Q: The target is a tetracyclin repressor-like C-terminal domain-containing protein from Actinomycetes: MTTSHPTTSDLRAGRAELTRFVRERADLTSRELGFGWAGVAAAPSTYQQLRGAFAHSQETGDPLPVSSLFCESTTYDSPEDNIRFRYYHDVHHVRLGLSFNLDDELELAQWHLNVLALAGFGKGSLPYELLTADLVGQIFLMGVIGRFPLDQSRFVATCHEAGLVSGLLAEIRRLP

The starting design is a 76-residue minibinder: EYRLLKNIEKATPRELIRVVQVALKYLKDRPGEYSSFEDALEAVFEDFFNEGFDVSVDEEEDEELMSNLHKRRPPV

In silico complex, binder last:
Amino acid sequence: MTTSHPTTSDLRAGRAELTRFVRERADLTSRELGFGWAGVAAAPSTYQQLRGAFAHSQETGDPLPVSSLFCESTTYDSPEDNIRFRYYHDVHHVRLGLSFNLDDELELAQWHLNVLALAGFGKGSLPYELLTADLVGQIFLMGVIGRFPLDQSRFVATCHEAGLVSGLLAEIRRLP
Amino acid sequence: EYRLLKNIEKATPRELIRVVQVALKYLKDRPGEYSSFEDALEAVFEDFFNEGFDVSVDEEEDEELMSNLHKRRPPV
């Protein structure tokens, strides 16, 4: 059945390619920095806390604490892959000098998309569109109503099928 | 409609977030005035074109709002 949206097989393949990209980026980044990550419940939640945790990891080699919360519904192949992305994303807040404000989150999101495109998954490819929905979509929803999607995987699929703005509107209608 | 899609494509991300915030407020404050969310969005774009986009926000308030991306997750 191919009437109105991509097949489950297509989405699964795009997710797998995006997950492979994130695994490669997290591994490369950890080698460059000399420290990896550890999933924790109470990770740094302000930019200053993140800078402090980064500096500690840089000095000691200790893994950077990153949030392990709410990874069960994820755009990636596993909750562990979502945590890999959080590490990759958090360290690049510090490496690129981008704080947690809206403009800087959007700039960092675009940086991720640019790196993905350079790896062979340019604008229009399924991995690129999935990462856009996952990352930029969350930023927009947080900026608009101060909330996360109810189900991240469903939100991303809706954004892919109907476009980012339509997915945002659909998600807003779902929230109480 | 074509006009709404064109406005969305031209808006900066910050402008778009602001437009959606105001449209939600219009729907809440003006019950029955709009037949759809899209109609409210069009009305907000028209108001902003006539009066200009107010995207000036306190950077501290902006960072506090967006830091929630790192503080908590909704139930999933």
């Amino acid at each position: 059945m191919t009437t109105s949206h991509p097949t489950t097989s297509d989405l699964r393949a795009g997710r797998a390619e995006l997950t492979r990209f994130v695994r490669e980026r997290a591994d490369l980044t950890s080698r460059e920095l000399g420290f990896g990550w550890a999933g924790v419940a109470a990770a740094p939640s302000t930019y200053q806390q993140l800078r402090g945790a980064f500096a500690h990891s840089q000095e000691t080699g200790d893994p950077l604490p990153v949030s392990s919360l709410f990874c069960e519904s994820t755009t990636y192949d596993s909750p562990e892959d979502n945590i890999r992305f959080r590490y990759y994303h958090d360290v690049h807040h510090v490496r690129l000098g981008l704080s947690f404000n809206l403009d800087d989150e959007l700039e960092l999101a675009q940086w991720h998309l640019n790196v993905l495109a350079l790896a062979g998954f340019g604008k229009g490819s399924l991995p690129y569109e999935l990462l856009t929905a996952d990352l930029v979509g969350q930023i927009f929803l947080m900026g608009v109503i101060g909330r996360f999607p109810l189900d991240q995987s469903r939100f991303v699929a809706t954004c892919h099928e109907a476009g980012l703005v339509s997915g945002l509107l659909a998600e807003i209608r779902r929230l109480p | 409609e074509y006009r709404l899609l064109k406005n969305i494509e031209k808006a900066t991300p910050r402008e778009l977030i602001r437009v959606v915030q105001v449209a939600l407020k219009y729907l809440k404050d003006r019950p029955g005035e709009y037949s759809s969310f899209e109609d409210a969005l069009e009305a907000v774009f028209e108001d902003f074109f006539n009066e200009g986009f107010d995207v000036s926000v306190d950077e501290e308030e902006d960072e506090e709002l967006m830091s929630n991306l790192h503080k908590r997750r909704p139930p999933v």

How does it sit?

A: Binder helix 2 lies against target Leu102, Phe140 and Val144, helix 3 against target Leu169 and Ile172, and helix 4 against target Phe100 and Met142. Binder Arg14 and Glu38 form salt bridges with target Asp103 and Arg173, respectively. All structures and outcomes here are computed, not measured. Each change is made to the parent, the best binder so far.

Q: Ile17 touches target Leu102, Phe140 and Val144, and Pro74 touches target Phe148. After Ile17 to Glu and Pro74 to Tyr, how well does it bind?

A: Less well, by prediction, and no reliable pose emerges. Burying a charge among hydrophobic residues may be costly, though neither change is isolated.

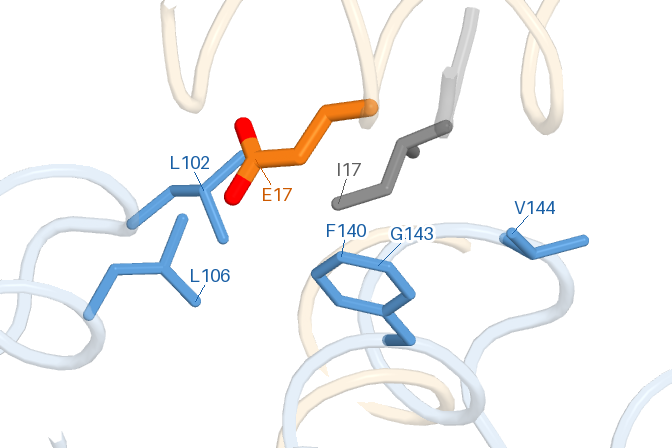
Ile17 to Glu on the parent's pose, with the old side chain gray, the new orange, and target residues including Leu102 and Phe140 blue. These views use one predicted model apiece and draw its polar contacts as dashes; only those that persist from model to model count as bonds in the text.

Q: What is the verdict on Arg14 to Glu, Glu63 to Lys and Pro74 to Val? Arg14 pairs with target Asp103, Glu63 meets target Phe100 and Asn101, and Pro74 meets target Phe148.

A: Unfavourable; predicted binding falls, and the placement is uncertain. Glu14 might repel target Asp103.

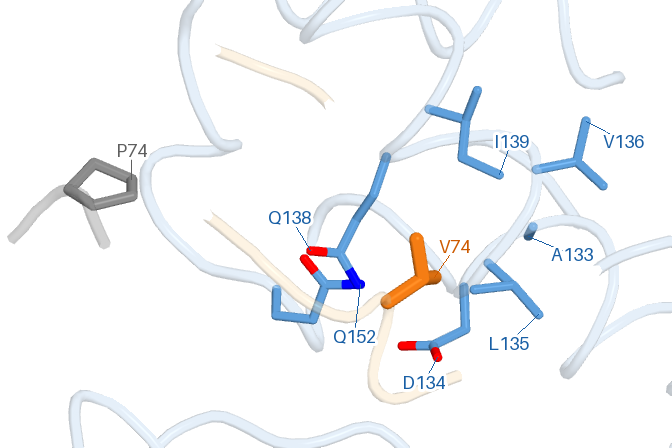
Pro74 to Val on the parent's pose, with target Val136, Gln138 and Ile139.

Q: Val20, in helix 2, rests on target Val144. How does Val20 to Ser rate for affinity?

A: Positive in the predictions, so this becomes the parent. Serine keeps that contact, and binder Pro75 gains target Arg147, while binder Leu41 and Glu63 lose contacts. This does not clearly explain the gain.

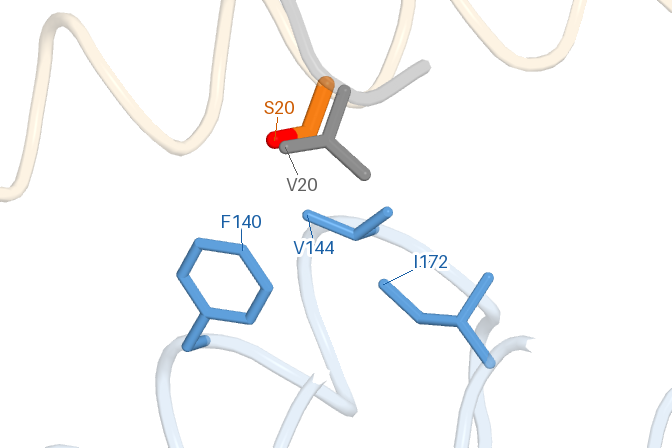
Val20 to Ser, with target Phe140, Val144 and Ile172.

Q: Phe37, in helix 3, covers target Leu169 and Ile172. Does Phe37 to His lose affinity?

A: Yes, predicted affinity drops. Histidine retains only target Leu169; a smaller, more polar ring probably suits this hydrophobic patch less.

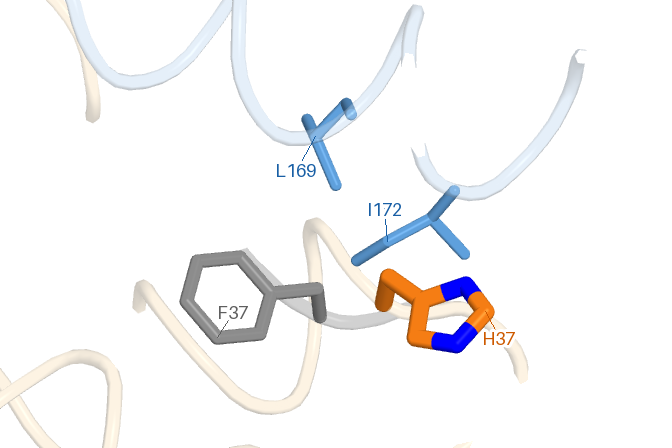
Phe37 to His, with target Leu169 and Ile172.

Q: How is binding after Phe37 to Ile, on that same patch, plus Arg73 to Leu, where the tail grazes target Phe70 and Phe148?

A: It is expected to weaken. Ile37 retains only target Ile172, while Leu73 grazes the same pair. Phenylalanine may span the patch better.

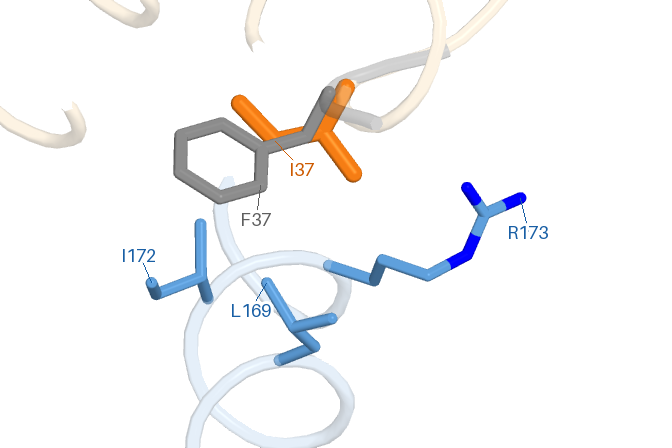
Phe37 to Ile, with target Leu169, Ile172 and Arg173.

Q: How would you judge Ser20 to Tyr, Leu69 to Ile and His70 to Met?

A: Ser20 touches target Val144. In helix 4, Leu69 contacts target Glu105, Gln138, Met142 and Phe148, while His70 meets target Ser45, His93 and Phe100 and hydrogen-bonds to Glu105. Predicted binding goes down. Tyr20 adds target Leu169 and Ile172, but Ile69 keeps only target Met142 and Met70 lacks the hydrogen bond. The helix 4 losses may outweigh the additions.

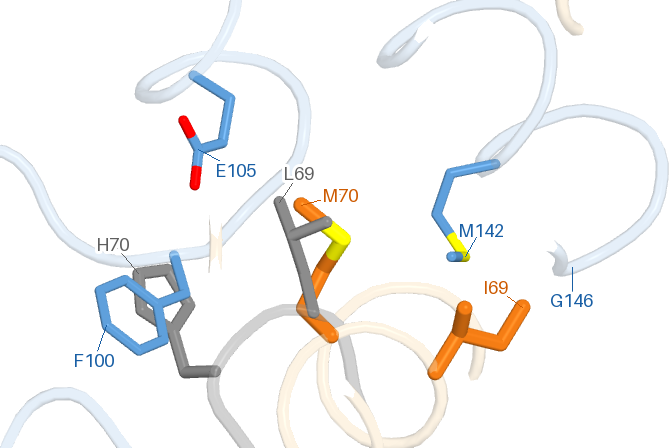
His70 to Met and Leu69 to Ile, with the parent overlaid on the new pose beside target Phe100, Glu105 and Met142.

Q: Ile17 nestles among target Leu102, Phe140, Gly143 and Val144. Is Ile17 to Gly positive, negative or null?

A: Strongly negative for computed affinity, with no dependable pose. Removing the side chain probably leaves a cavity and may loosen helix 2.

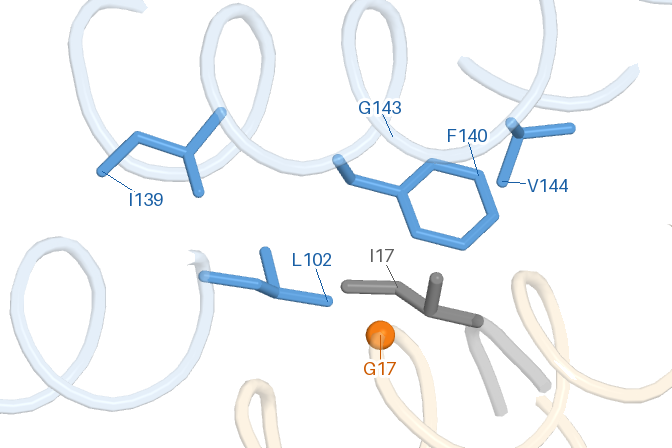
Ile17 to Gly, with target Leu102, Phe140 and Val144.

Q: Arg14 bridges to target Asp103. Does Arg14 to Gln gain or lose affinity?

A: It is predicted to lose. Gln14 touches target Leu106, but the salt bridge is gone, suggesting that the charge matters.

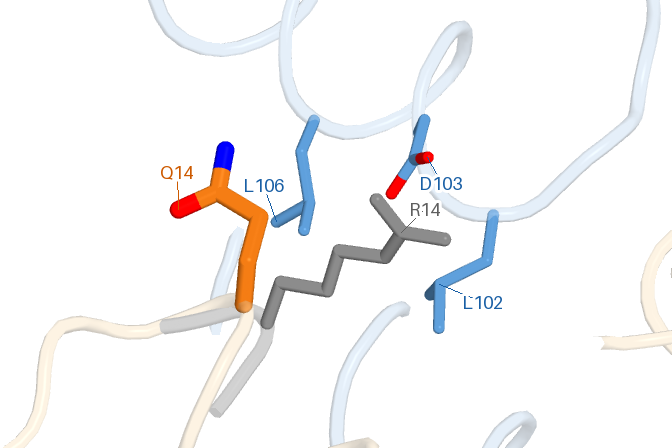
Arg14 to Gln, with target Leu102, Asp103 and Leu106.

Q: Ile17 occupies its hydrophobic pocket, and Arg73 skims target Phe70 and Phe148. How well does Ile17 to Glu with Arg73 to Lys bind?

A: Far less well, by prediction, and without a credible pose. The buried charge is a likelier cause than the conservative tail change.

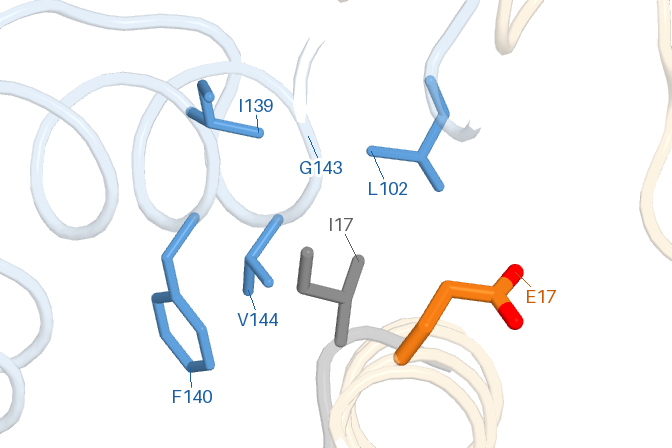
Ile17 to Glu on the parent's pose, with target Leu102, Ile139 and Phe140.

Q: What is the verdict on Asp62 to Tyr, Glu63 to Pro and Met66 to Leu?

A: Asp62 brushes target Leu102, Glu63 has no consistent partner, and Met66 contacts target Leu102, Glu105, Ile139 and Met142. Modelled binding falls sharply, leaving the pose unresolved. Proline may disrupt helix 4, but any of the three could contribute.

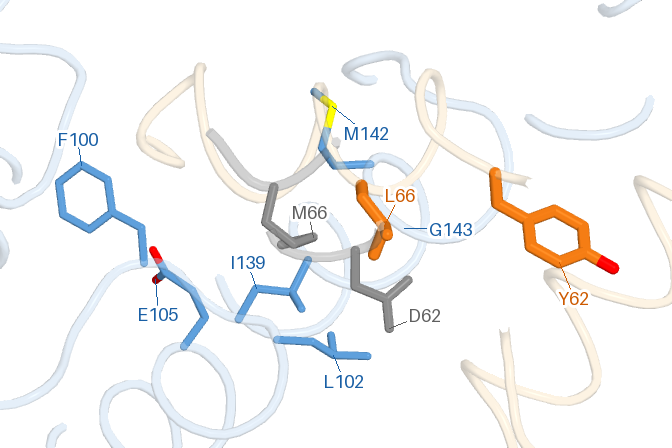
Met66 to Leu and Asp62 to Tyr on the parent's pose, with target Leu102, Ile139 and Met142.

Q: How do you rate Ile17 to Tyr, in the pocket by target Phe140, together with Pro75 to Trp, which replaces a contact with target Arg147?

A: Strongly negative for predicted affinity. No trustworthy pose appears; tyrosine may be too bulky for the pocket.

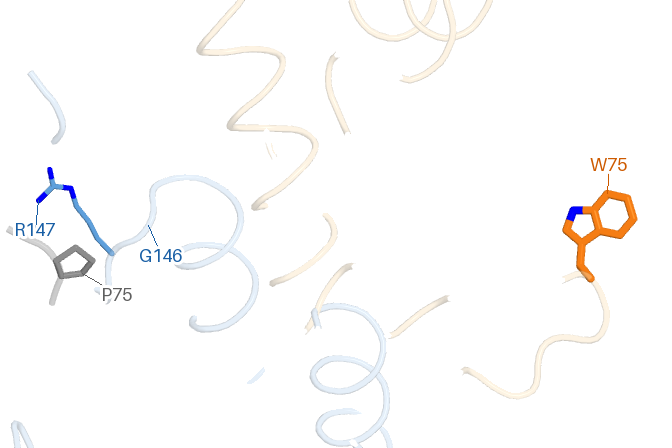
Pro75 to Trp on the parent's pose, with target Gly146 and Arg147.

Q: Arg14 holds target Asp103, and Leu69 sits among target Met142 and its neighbours. Does Arg14 to Ala with Leu69 to Gln preserve affinity?

A: No, computed affinity declines. The pose shifts, Ala14 only brushes target Asp103 and Leu106, and Gln69 keeps just target Met142. Lost charge pairing and poorer packing may both contribute.

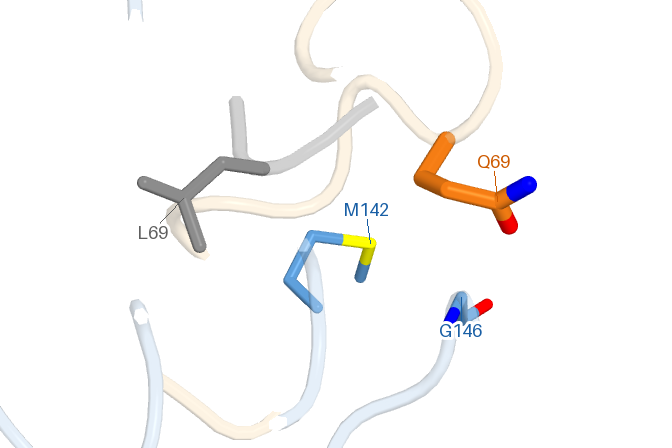
Leu69 to Gln, with the parent overlaid on the new pose beside target Met142 and Gly146.

Q: Met66 lies against target Leu102, Glu105, Ile139 and Met142, and Pro74 now against target Phe70. How is binding after Met66 to Tyr and Pro74 to Gly?

A: It is predicted to improve, and both changes carry forward. Tyr66 adds target Phe100, Asn101 and Gly143, plus a hydrogen bond to the target's Ile139 backbone. Gly74 makes only glancing contacts. The ring plausibly fills the site better, though its effect is not isolated.

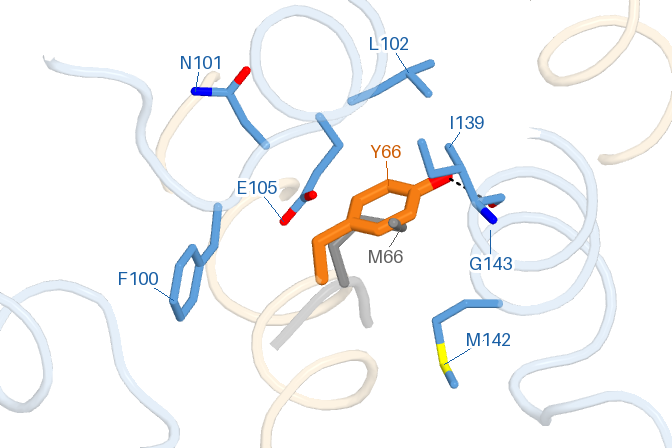
Met66 to Tyr, with target Phe100, Leu102, Ile139 and Gly143.

Q: What verdict would you give Leu5 to Tyr, Tyr66 to Phe and Arg73 to Glu?

A: Leu5, in helix 1, has no stable contact, and Tyr66 has those just described. Arg73 now touches target Ser67 and pairs with target Asp90, but lies near the target's positive Arg86. The prediction is favourable, making this the parent. Tyr5 grazes target Val165 and Leu169, and Glu73 grazes target Phe70. Phe66 keeps target Asn101, Leu102, Ile139 and Gly143. The hydroxyl seems dispensable, and removing repulsion in the tail may help, but no single change earns the credit.

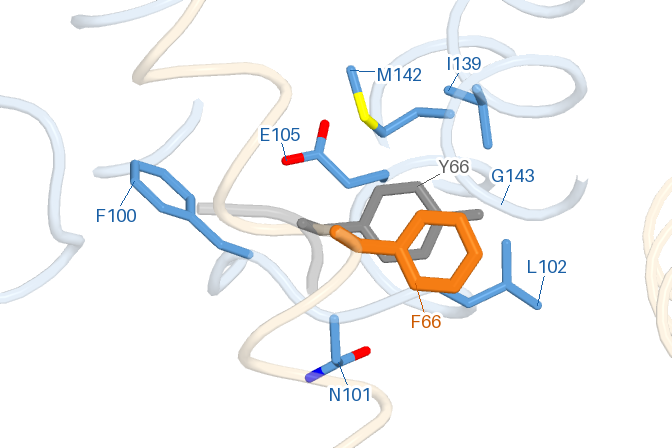
Tyr66 to Phe, with target Asn101, Leu102, Ile139 and Gly143.

Q: Arg14 pairs with target Asp103 and touches target Leu106. How does Arg14 to Lys rate?

A: Null for predicted affinity, so the parent stays. Lysine touches target Leu102 and keeps the salt bridge, suggesting that either positive side chain serves.

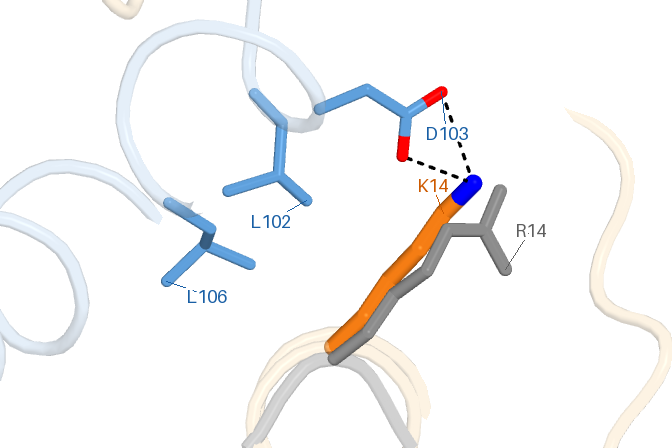
Arg14 to Lys, with target Leu102, Asp103 and Leu106.

Q: Ile17 now contacts target Leu102, Ile139 and Phe140. Does Ile17 to Leu lose affinity?

A: Yes, the predicted loss is large. Leucine keeps those partners and adds target Gly143 and Val144, so its contacts do not explain the drop. Binder Arg14, Leu69 and Arg72 lose contacts, perhaps because the different branching disturbs the fit.

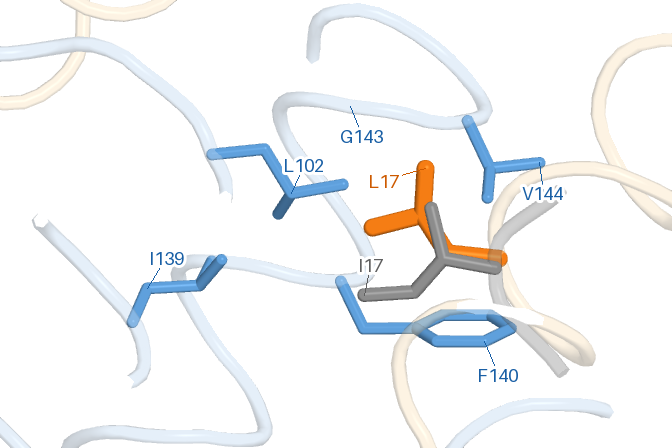
Ile17 to Leu, with target Leu102, Ile139, Phe140 and Val144.

Q: Leu24, in helix 2, leans on target Val144 and Ile145. After Leu24 to Val, how well does it bind?

A: Better, by prediction, and the change is kept. Valine only skims target Val144, so the contacts leave the gain unexplained.

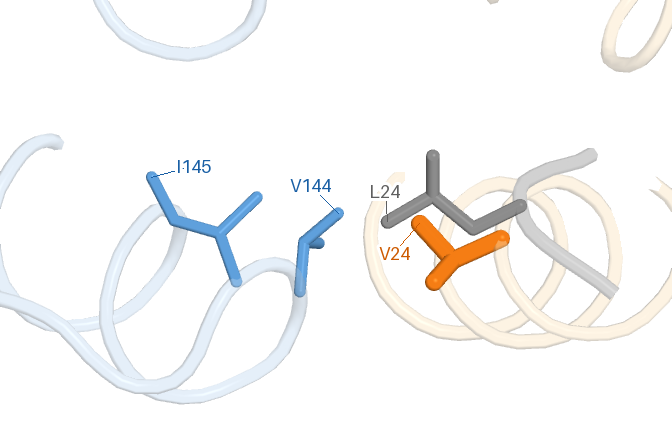
Leu24 to Val, with target Val144 and Ile145.

Q: Which design is best overall?

A: The one carrying Tyr5, Ser20, Val24, Phe66, Glu73 and Gly74: EYRLYKNIEKATPRELIRVSQVAVKYLKDRPGEYSSFEDALEAVFEDFFNEGFDVSVDEEEDEELFSNLHKREGPV

It is predicted to bind far better than the starting design, with a confidently modelled interface.

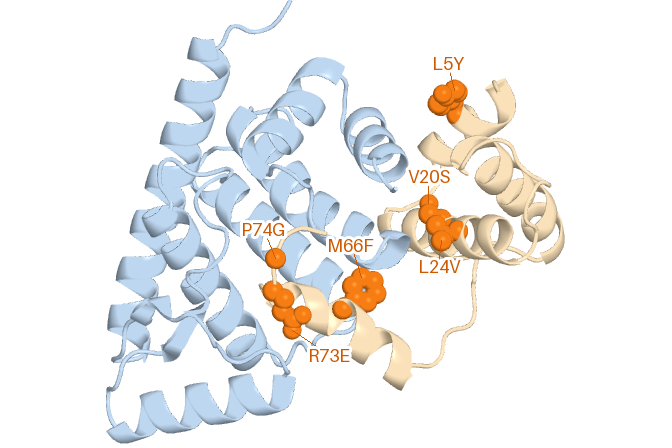
The final complex, with the target pale blue, the binder pale orange and the changed side chains as orange spheres.

Q: What does this target want from a binder?

A: The predictions favour isoleucine at binder position 17, against target Leu102 and Phe140, and a positive charge at 14 for target Asp103. They favour Phe37 across target Leu169 and Ile172, and small side chains at binder positions 20 and 24. With less certainty, since the changes come in combination, they support an aromatic ring at 66 between target Leu102 and Ile139, Leu69 by target Met142, and His70 hydrogen-bonded to target Glu105. They disfavour replacing Ile17, even with leucine, removing the positive charge at 14, or shrinking Phe37, and possibly putting proline in helix 4.